User: How does a helical binder grip a site where greasy side chains lie beside an exposed strand whose backbone needs hydrogen-bond partners? The target is pyruvate kinase from Reinekea blandensis, possibly just one domain.

Target sequence: MNAGNLRVTESVCKSAVNIAQDLSVDLIVVATEHGKSVKSVRKYFPRAQILALTRSTKTAQHLCLTKGVTTSHVEPFESSDSLYEKAKEKALQYGLAKSGDTIVVVAGALFESTNTVSVQIID

Starting minibinder, 87 residues: GDDEEEEDEEEEELEKQAKKAVKSLIKSAASLMKRVAKYKKSGGKGKDKKADKKYAKKVKKAVKILAKYHKEFAKALKDLAEEEDDD

The two are predicted to dock like this:
């Protein structure tokens, strides 16, 4: 893992927290394979709650022990749109958001390197 | 040499990741703009004008914030490219 990729991931996570606070968002959804992006988001002290989505049972078990993080194990996705819809679905399922709420989703494509931020409004 | 190739590959990957981050902000903003148009067609002229206005205002604010961070990322990428051209 090179230093440049770590900087992008940190920048994306920092931006996600800033965007969430600028928009008064109460939930950041983080799609992560190994939990690193959850740790990166938490480092910037979000007011928002964190919902972690992971396809790794091991990561899900690990993150369940992390204070302030709700974790959902999910099946792999075929696209970013499917990820965003699952994020909204899980946010509603866990009572972390309601219809009409704005949420921030942080991901890498298909759970790869964290390099995307999206703002979603739940239907 | 090998060192130059390795540094070029790292720089290419960094640029690729930065471009993905920039692109994600644009896509998010575009998606939200589409939702405003769709909302106005299906429900926005209707029974609760205050809710319609609140929804549009929420989307406008989100798009503005996304544009801010897109601009910051795009500037960083441009500055990196210009630095290489200077010398």
């Amino acid at each position: 893992m090179n230093a440049g990729n770590l900087r992008v991931t940190e920048s994306v996570c920092k931006s996600a927290v800033n965007i969430a606070q600028d928009l008064s968002v109460d939930l950041i959804v983080v799609a992560t394979e190994h939990g690193k992006s959850v740790k990166s988001v938490r480092k910037y002290f979000p007011r928002a709650q964190i919902l972690a989505l992971t396809r790794s049972t091991k990561t899900a078990q690990h993150l369940c022990l992390t204070k302030g993080v709700t974790t959902s194990h999910v099946e792999p996705f075929e696209s970013s749109d499917s990820l965003y819809e699952k994020a909204k679905e899980k946010a509603l399922q866990y009572g972390l958001a309601k219809s009409g709420d704005t949420i921030v989703v942080v991901a890498g494509a298909l759970f790869e390197s964290t390099n995307t931020v999206s703002v979603q409004i739940i239907d | 040499g090998d060192d130059e190739e390795e540094e070029d590959e790292e720089e290419e990957e960094l640029e690729k990741q930065a471009k993905k981050a920039v692109k994600s902000l644009i896509k998010s903003a575009a998606s939200l703009m589409k939702r405003v148009a769709k909302y106005k067609k299906s429900g926005g002229k209707g029974k609760d004008k205050k809710a319609d206005k609140k929804y549009a205002k929420k989307v406008k604010k989100a798009v503005k914030i996304l544009a801010k961070y897109h601009k910051e990322f795009a500037k960083a990428l441009k500055d990196l490219a210009e630095e290489e051209d200077d010398d």

Advisor: It has to cover the nonpolar surface without stranding the polar groups. The binder's first helix follows the target strand from N115 to I121, while its second lies against the target helix bearing S11, I19, D22 and L23. All structures and outcomes here are computed, not measured, and real binding may differ. Each mutant is built on the best design so far, the incumbent, and compared with it.

User: What do S28N and R35E do?

Advisor: Binder S28 touches target S118 and hydrogen-bonds to the V119 backbone; binder R35 bonds to the I121 backbone and pairs with D123. Predicted binding is about the same. N28 keeps the backbone bond, E35 has no steady contact, and the pose shifts. The arginine seems dispensable, unless N28 offsets its loss.

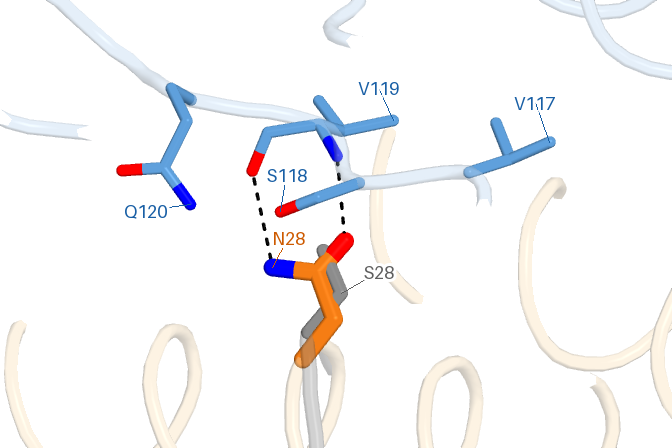
S28N beside target V117 to Q120, with the old side chain gray, the new one orange and target residues blue. The close-ups each come from a single predicted structure, whose polar contacts are dashed; the text follows the consensus of the predictions, so the two can differ.

User: And A62S with K68L?

Advisor: Binder A62 rests against target L23, and K68 forms a salt bridge with target D22. This mutant is predicted to bind far worse, with no reliable placement. A hydroxyl in a greasy spot or the loss of the charge pair could be responsible.

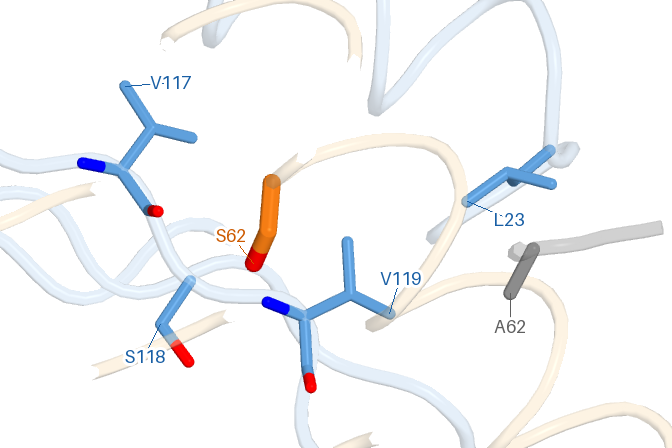
A62S laid onto the incumbent's pose, near target L23 and V117 to V119.

User: What about E13S and R35F?

Advisor: Binder E13 has no steady partner, while R35 engages target I121 and D123. Little changes in predicted binding. The pose shifts, S13 stays free, and F35 leans on those same target residues, suggesting that the salt bridge is optional.

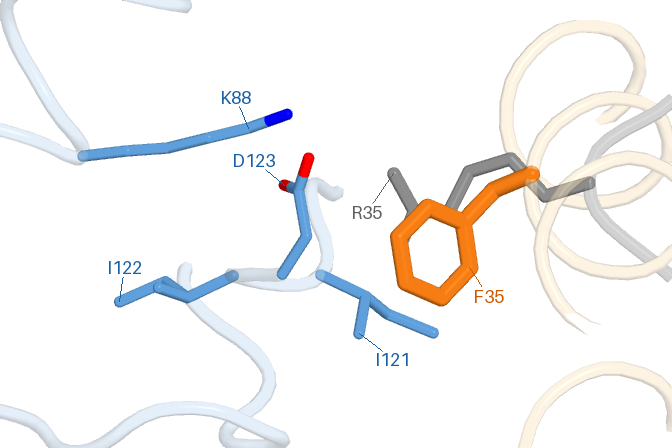
R35F near target K88, I121 and D123.

User: How about E13H with K58H?

Advisor: Binder E13 is unengaged, and K58 hydrogen-bonds to the backbone of target G100. The mutant is predicted to bind about as well. H13 stays off the target, and H58 bonds to target T102, perhaps an even trade.

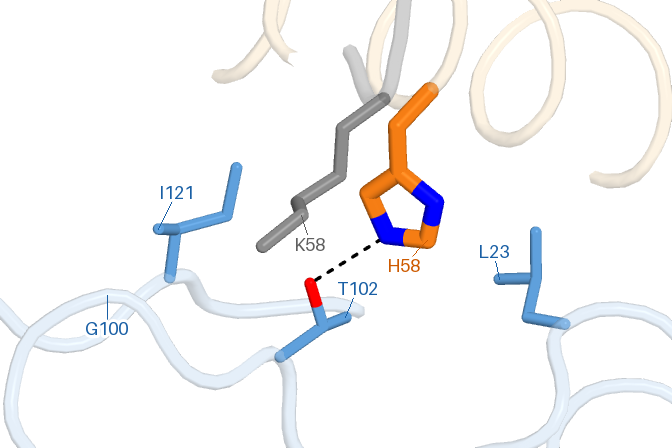
K58H near target G100 and T102.

User: Suppose K20N accompanies S28N?

Advisor: Binder K20 lies against target N115, and S28 meets S118 and V119. Predicted binding holds level. N28 adds contact with V119, but N20 only grazes N115, and binder A21 and S24 lose their bonds to the strand's backbone. Gains and losses may cancel.

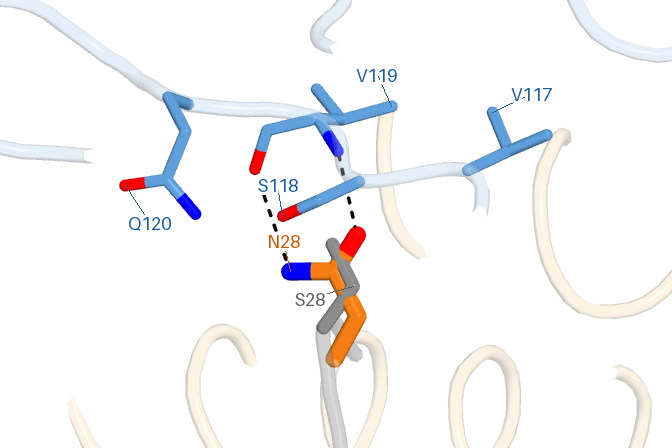
S28N alongside target S118 and V119.

User: What happens with E10I and S24L?

Advisor: Binder E10 has no steady contact; S24 touches target T116 and bonds to the V117 backbone. The pair is predicted to bind much worse, and no dependable pose emerges. Leucine is the likelier cause, since it adds bulk by the strand and its side chain cannot hydrogen-bond.

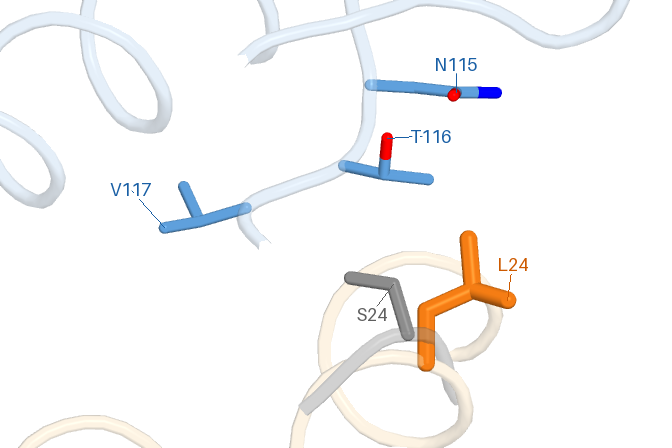
S24L beside target N115, T116 and V117.

User: And E10A with K20I?

Advisor: Of these binder residues, only K20 steadily touches the target, at N115. The mutant is predicted to bind better and becomes the incumbent. I20 still meets N115, and A10 stays free, so the contacts don't explain the gain. Isoleucine may fit more snugly, or alanine may steady an acidic stretch of helix.

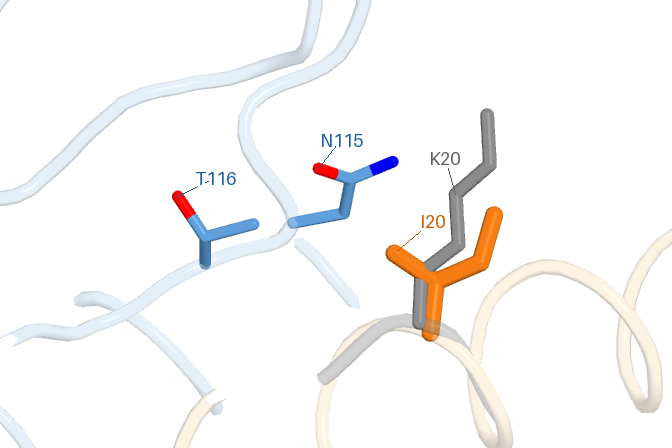
K20I near target N115 and T116.

User: What do A21V and Y55L do?

Advisor: Binder A21 shares a backbone hydrogen bond with target N115, and Y55 covers target I121. This version is predicted to bind better, so both mutations carry forward. V21 loses that bond but nestles against target V12 and N115, while L55 retains I121. Extra nonpolar burial may help, though neither mutation is tested alone.

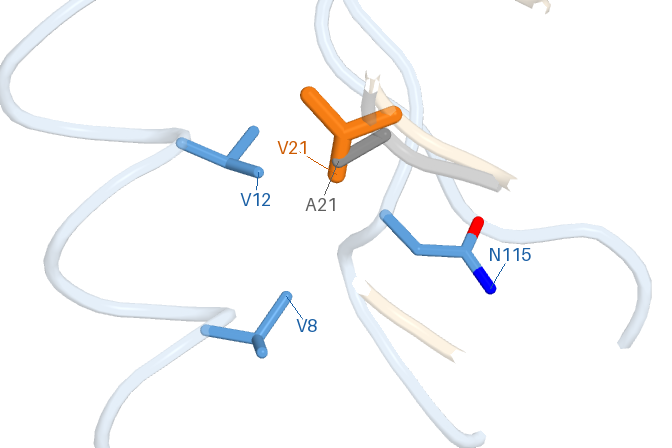
A21V among target V8, V12 and N115.

User: What about S28N with F73H?

Advisor: Binder S28 still meets target S118 and V119, and F73 now touches target S11 and S15. Better binding is predicted, making this the incumbent. N28 keeps the V119 backbone bond and adds one to S118, and H73 bonds to S15, although binder S24 loses its V117 bond. Earlier mutants containing S28N are neutral, so the gain may depend on histidine suiting the serines, or on the changed background.

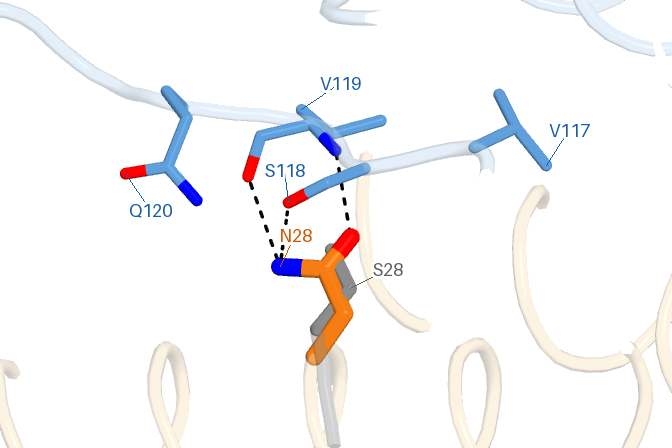
S28N against target V117 to Q120.

User: And A51K with K58R?

Advisor: Binder A51 has no steady partner, and K58 bonds to the target's G100 backbone. The result is predicted to bind far worse. R58 keeps that bond and K51 stays free, while binder R35 loses its bond to target I121. Because other mutants tolerate that loss, the contacts offer no clear explanation.

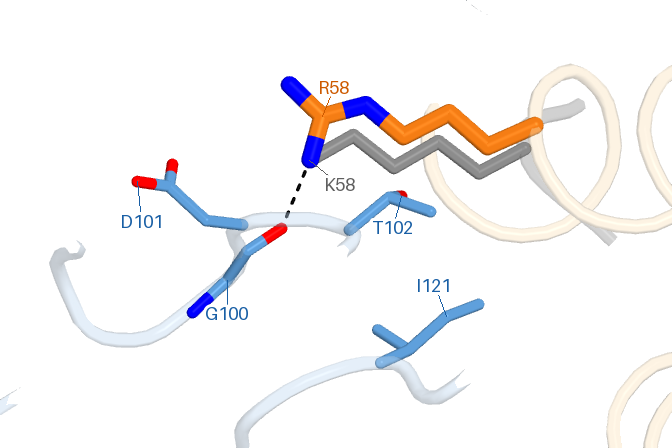
K58R near target G100, D101 and T102.

User: How do L25M and K58I fare?

Advisor: Binder L25 just brushes target V117, while K58 has its G100 bond. Together the mutations are predicted to make binding far worse. Yet M25 settles against V117, I58 meets target T102, and contacts appear elsewhere. Methionine may crowd the interface, or position 58 may need a polar group, though polarity does not save the arginine mutant.

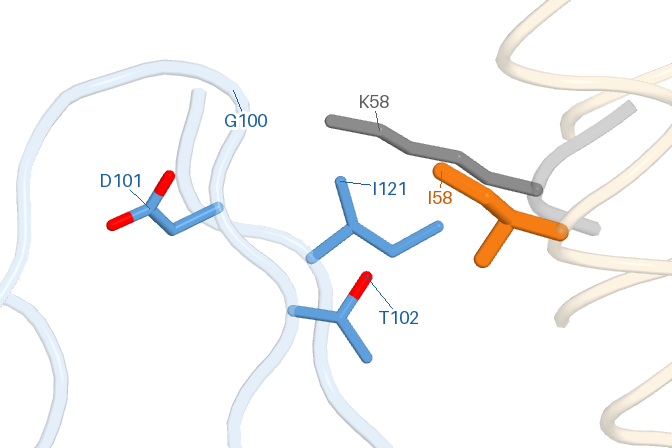
K58I near target G100, T102 and I121.

User: What about L14Y and Y69F?

Advisor: Binder L14 touches target G4; Y69 lies on target N18 and I19 and bonds to D22. Predicted binding is essentially unchanged, so the incumbent stays. Y14 also reaches target R7 and V8, while F69 gives up the D22 bond and adds contact with S15. Broader contact may balance the missing hydroxyl.

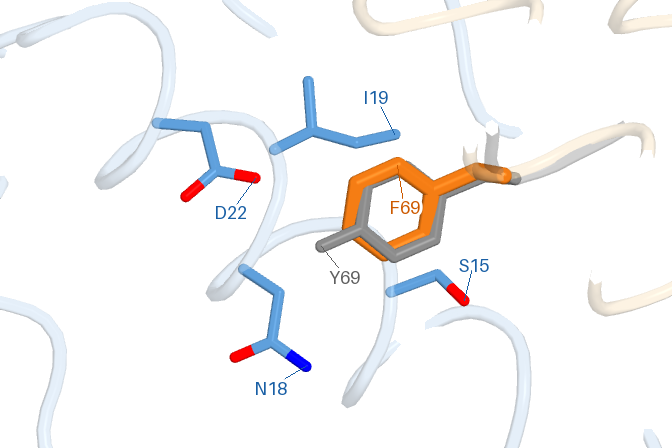
Y69F among target S15, N18, I19 and D22.

User: And S24N with V59A?

Advisor: Binder S24 now touches target T116 without a hydrogen bond, and V59 hardly reaches target I121. This mutant is predicted to bind better and takes over as incumbent. N24 bonds to T116, plausibly thanks to its longer reach. A59 stays marginal, but binder L55 moves from target I121 to G100 and binder A62 meets V119, so repacking may contribute.

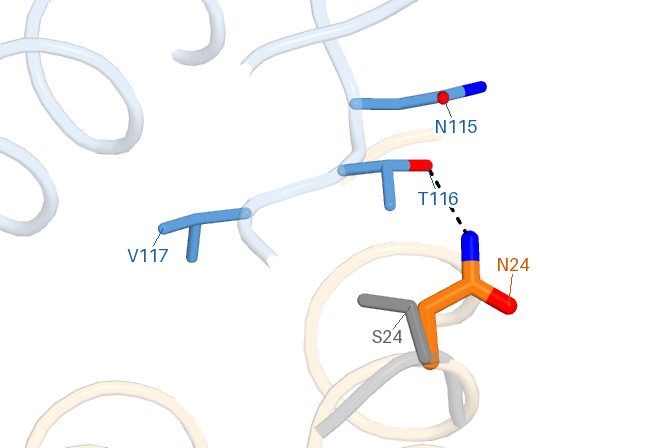
S24N beside target N115, T116 and V117.

User: What do L14Y and N28W do?

Advisor: Binder L14 touches target G4 and R7, and N28 bonds to target S118 and V119. Much worse binding is predicted, with no trustworthy pose. L14Y is tolerated alongside Y69F, so suspicion falls on tryptophan, probably too large to sit against the strand.

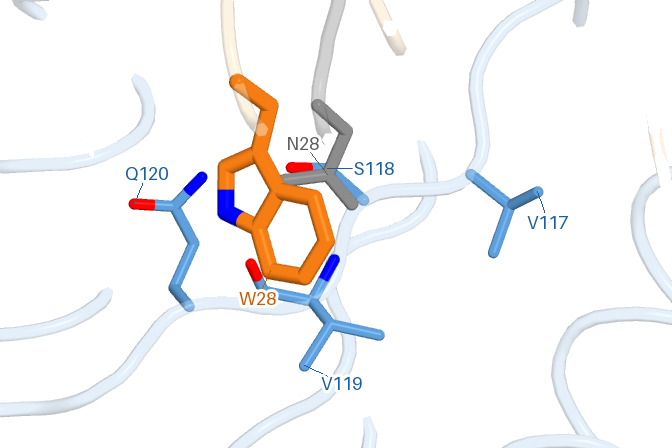
N28W laid onto the incumbent's pose, by target V117 to Q120.

User: How about N28R with R35K?

Advisor: Binder N28 has those strand bonds, and R35 engages target I121 and D123. The mutant is predicted to bind far worse. R28 touches target Y84, T116 and S118 but loses asparagine's hydrogen bonds; K35 keeps the D123 salt bridge without the I121 bond. Since position 35 tolerates harsher changes, N28R is the likelier cause.

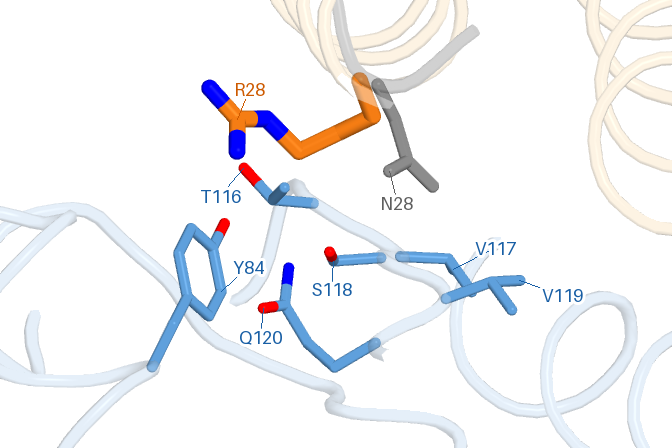
N28R near target Y84, T116, S118 and V119.

User: And L14I with Q17L?

Advisor: Binder L14 meets target G4 and R7; Q17 touches target V8 and hydrogen-bonds to S113 and N115. This pair is predicted to bind far worse. I14 retains only G4, and L17 touches target N5 and V8 without those bonds. Losing the amide plausibly hurts, though isoleucine may share the blame.

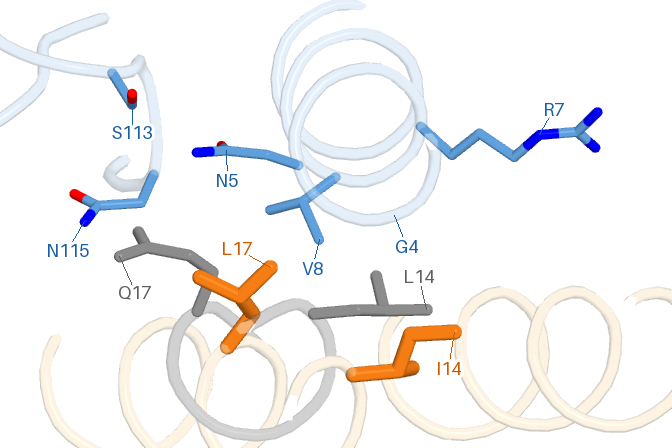
Q17L and L14I among target G4, N5, R7, V8, S113 and N115.

User: Which design comes out best?

Advisor: The incumbent carrying E10A, K20I, A21V, S24N, S28N, Y55L, V59A and F73H. It is predicted to bind far better than the start, with a confidently modelled interface.

Final sequence: GDDEEEEDEAEEELEKQAKIVVKNLIKNAASLMKRVAKYKKSGGKGKDKKADKKLAKKAKKAVKILAKYHKEHAKALKDLAEEEDDD

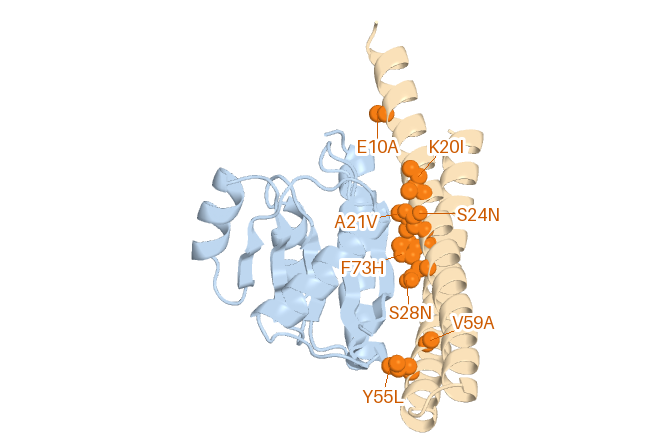
The final complex, with the target pale blue, the binder pale orange and side chains that differ from the start as orange spheres.

User: So what does this target want from a binder?

Advisor: The predictions favor amide side chains along the target strand and its adjoining loop: binder Q17 for S113 and N115, N24 for T116, and N28 for S118 and the V119 backbone. Around them they favor compact nonpolar residues, with binder I20 and V21 against target N115, V21 also on V12, L32 on I121, A62 and L66 on V119, and I65 on I19 and L23. Along the target helix, the favored design pairs binder K68 with D22 and offers binder H73 to S15, while position 69 appears to accept tyrosine or phenylalanine.

Binder positions 13 and 35 look permissive. The predictions argue against leucine at 17 or 24, very large residues at 28, and combining A62S with K68L. Lysine is the safest choice at 58, although histidine is tolerated. Because the mutations come in pairs, each single-position preference remains an inference.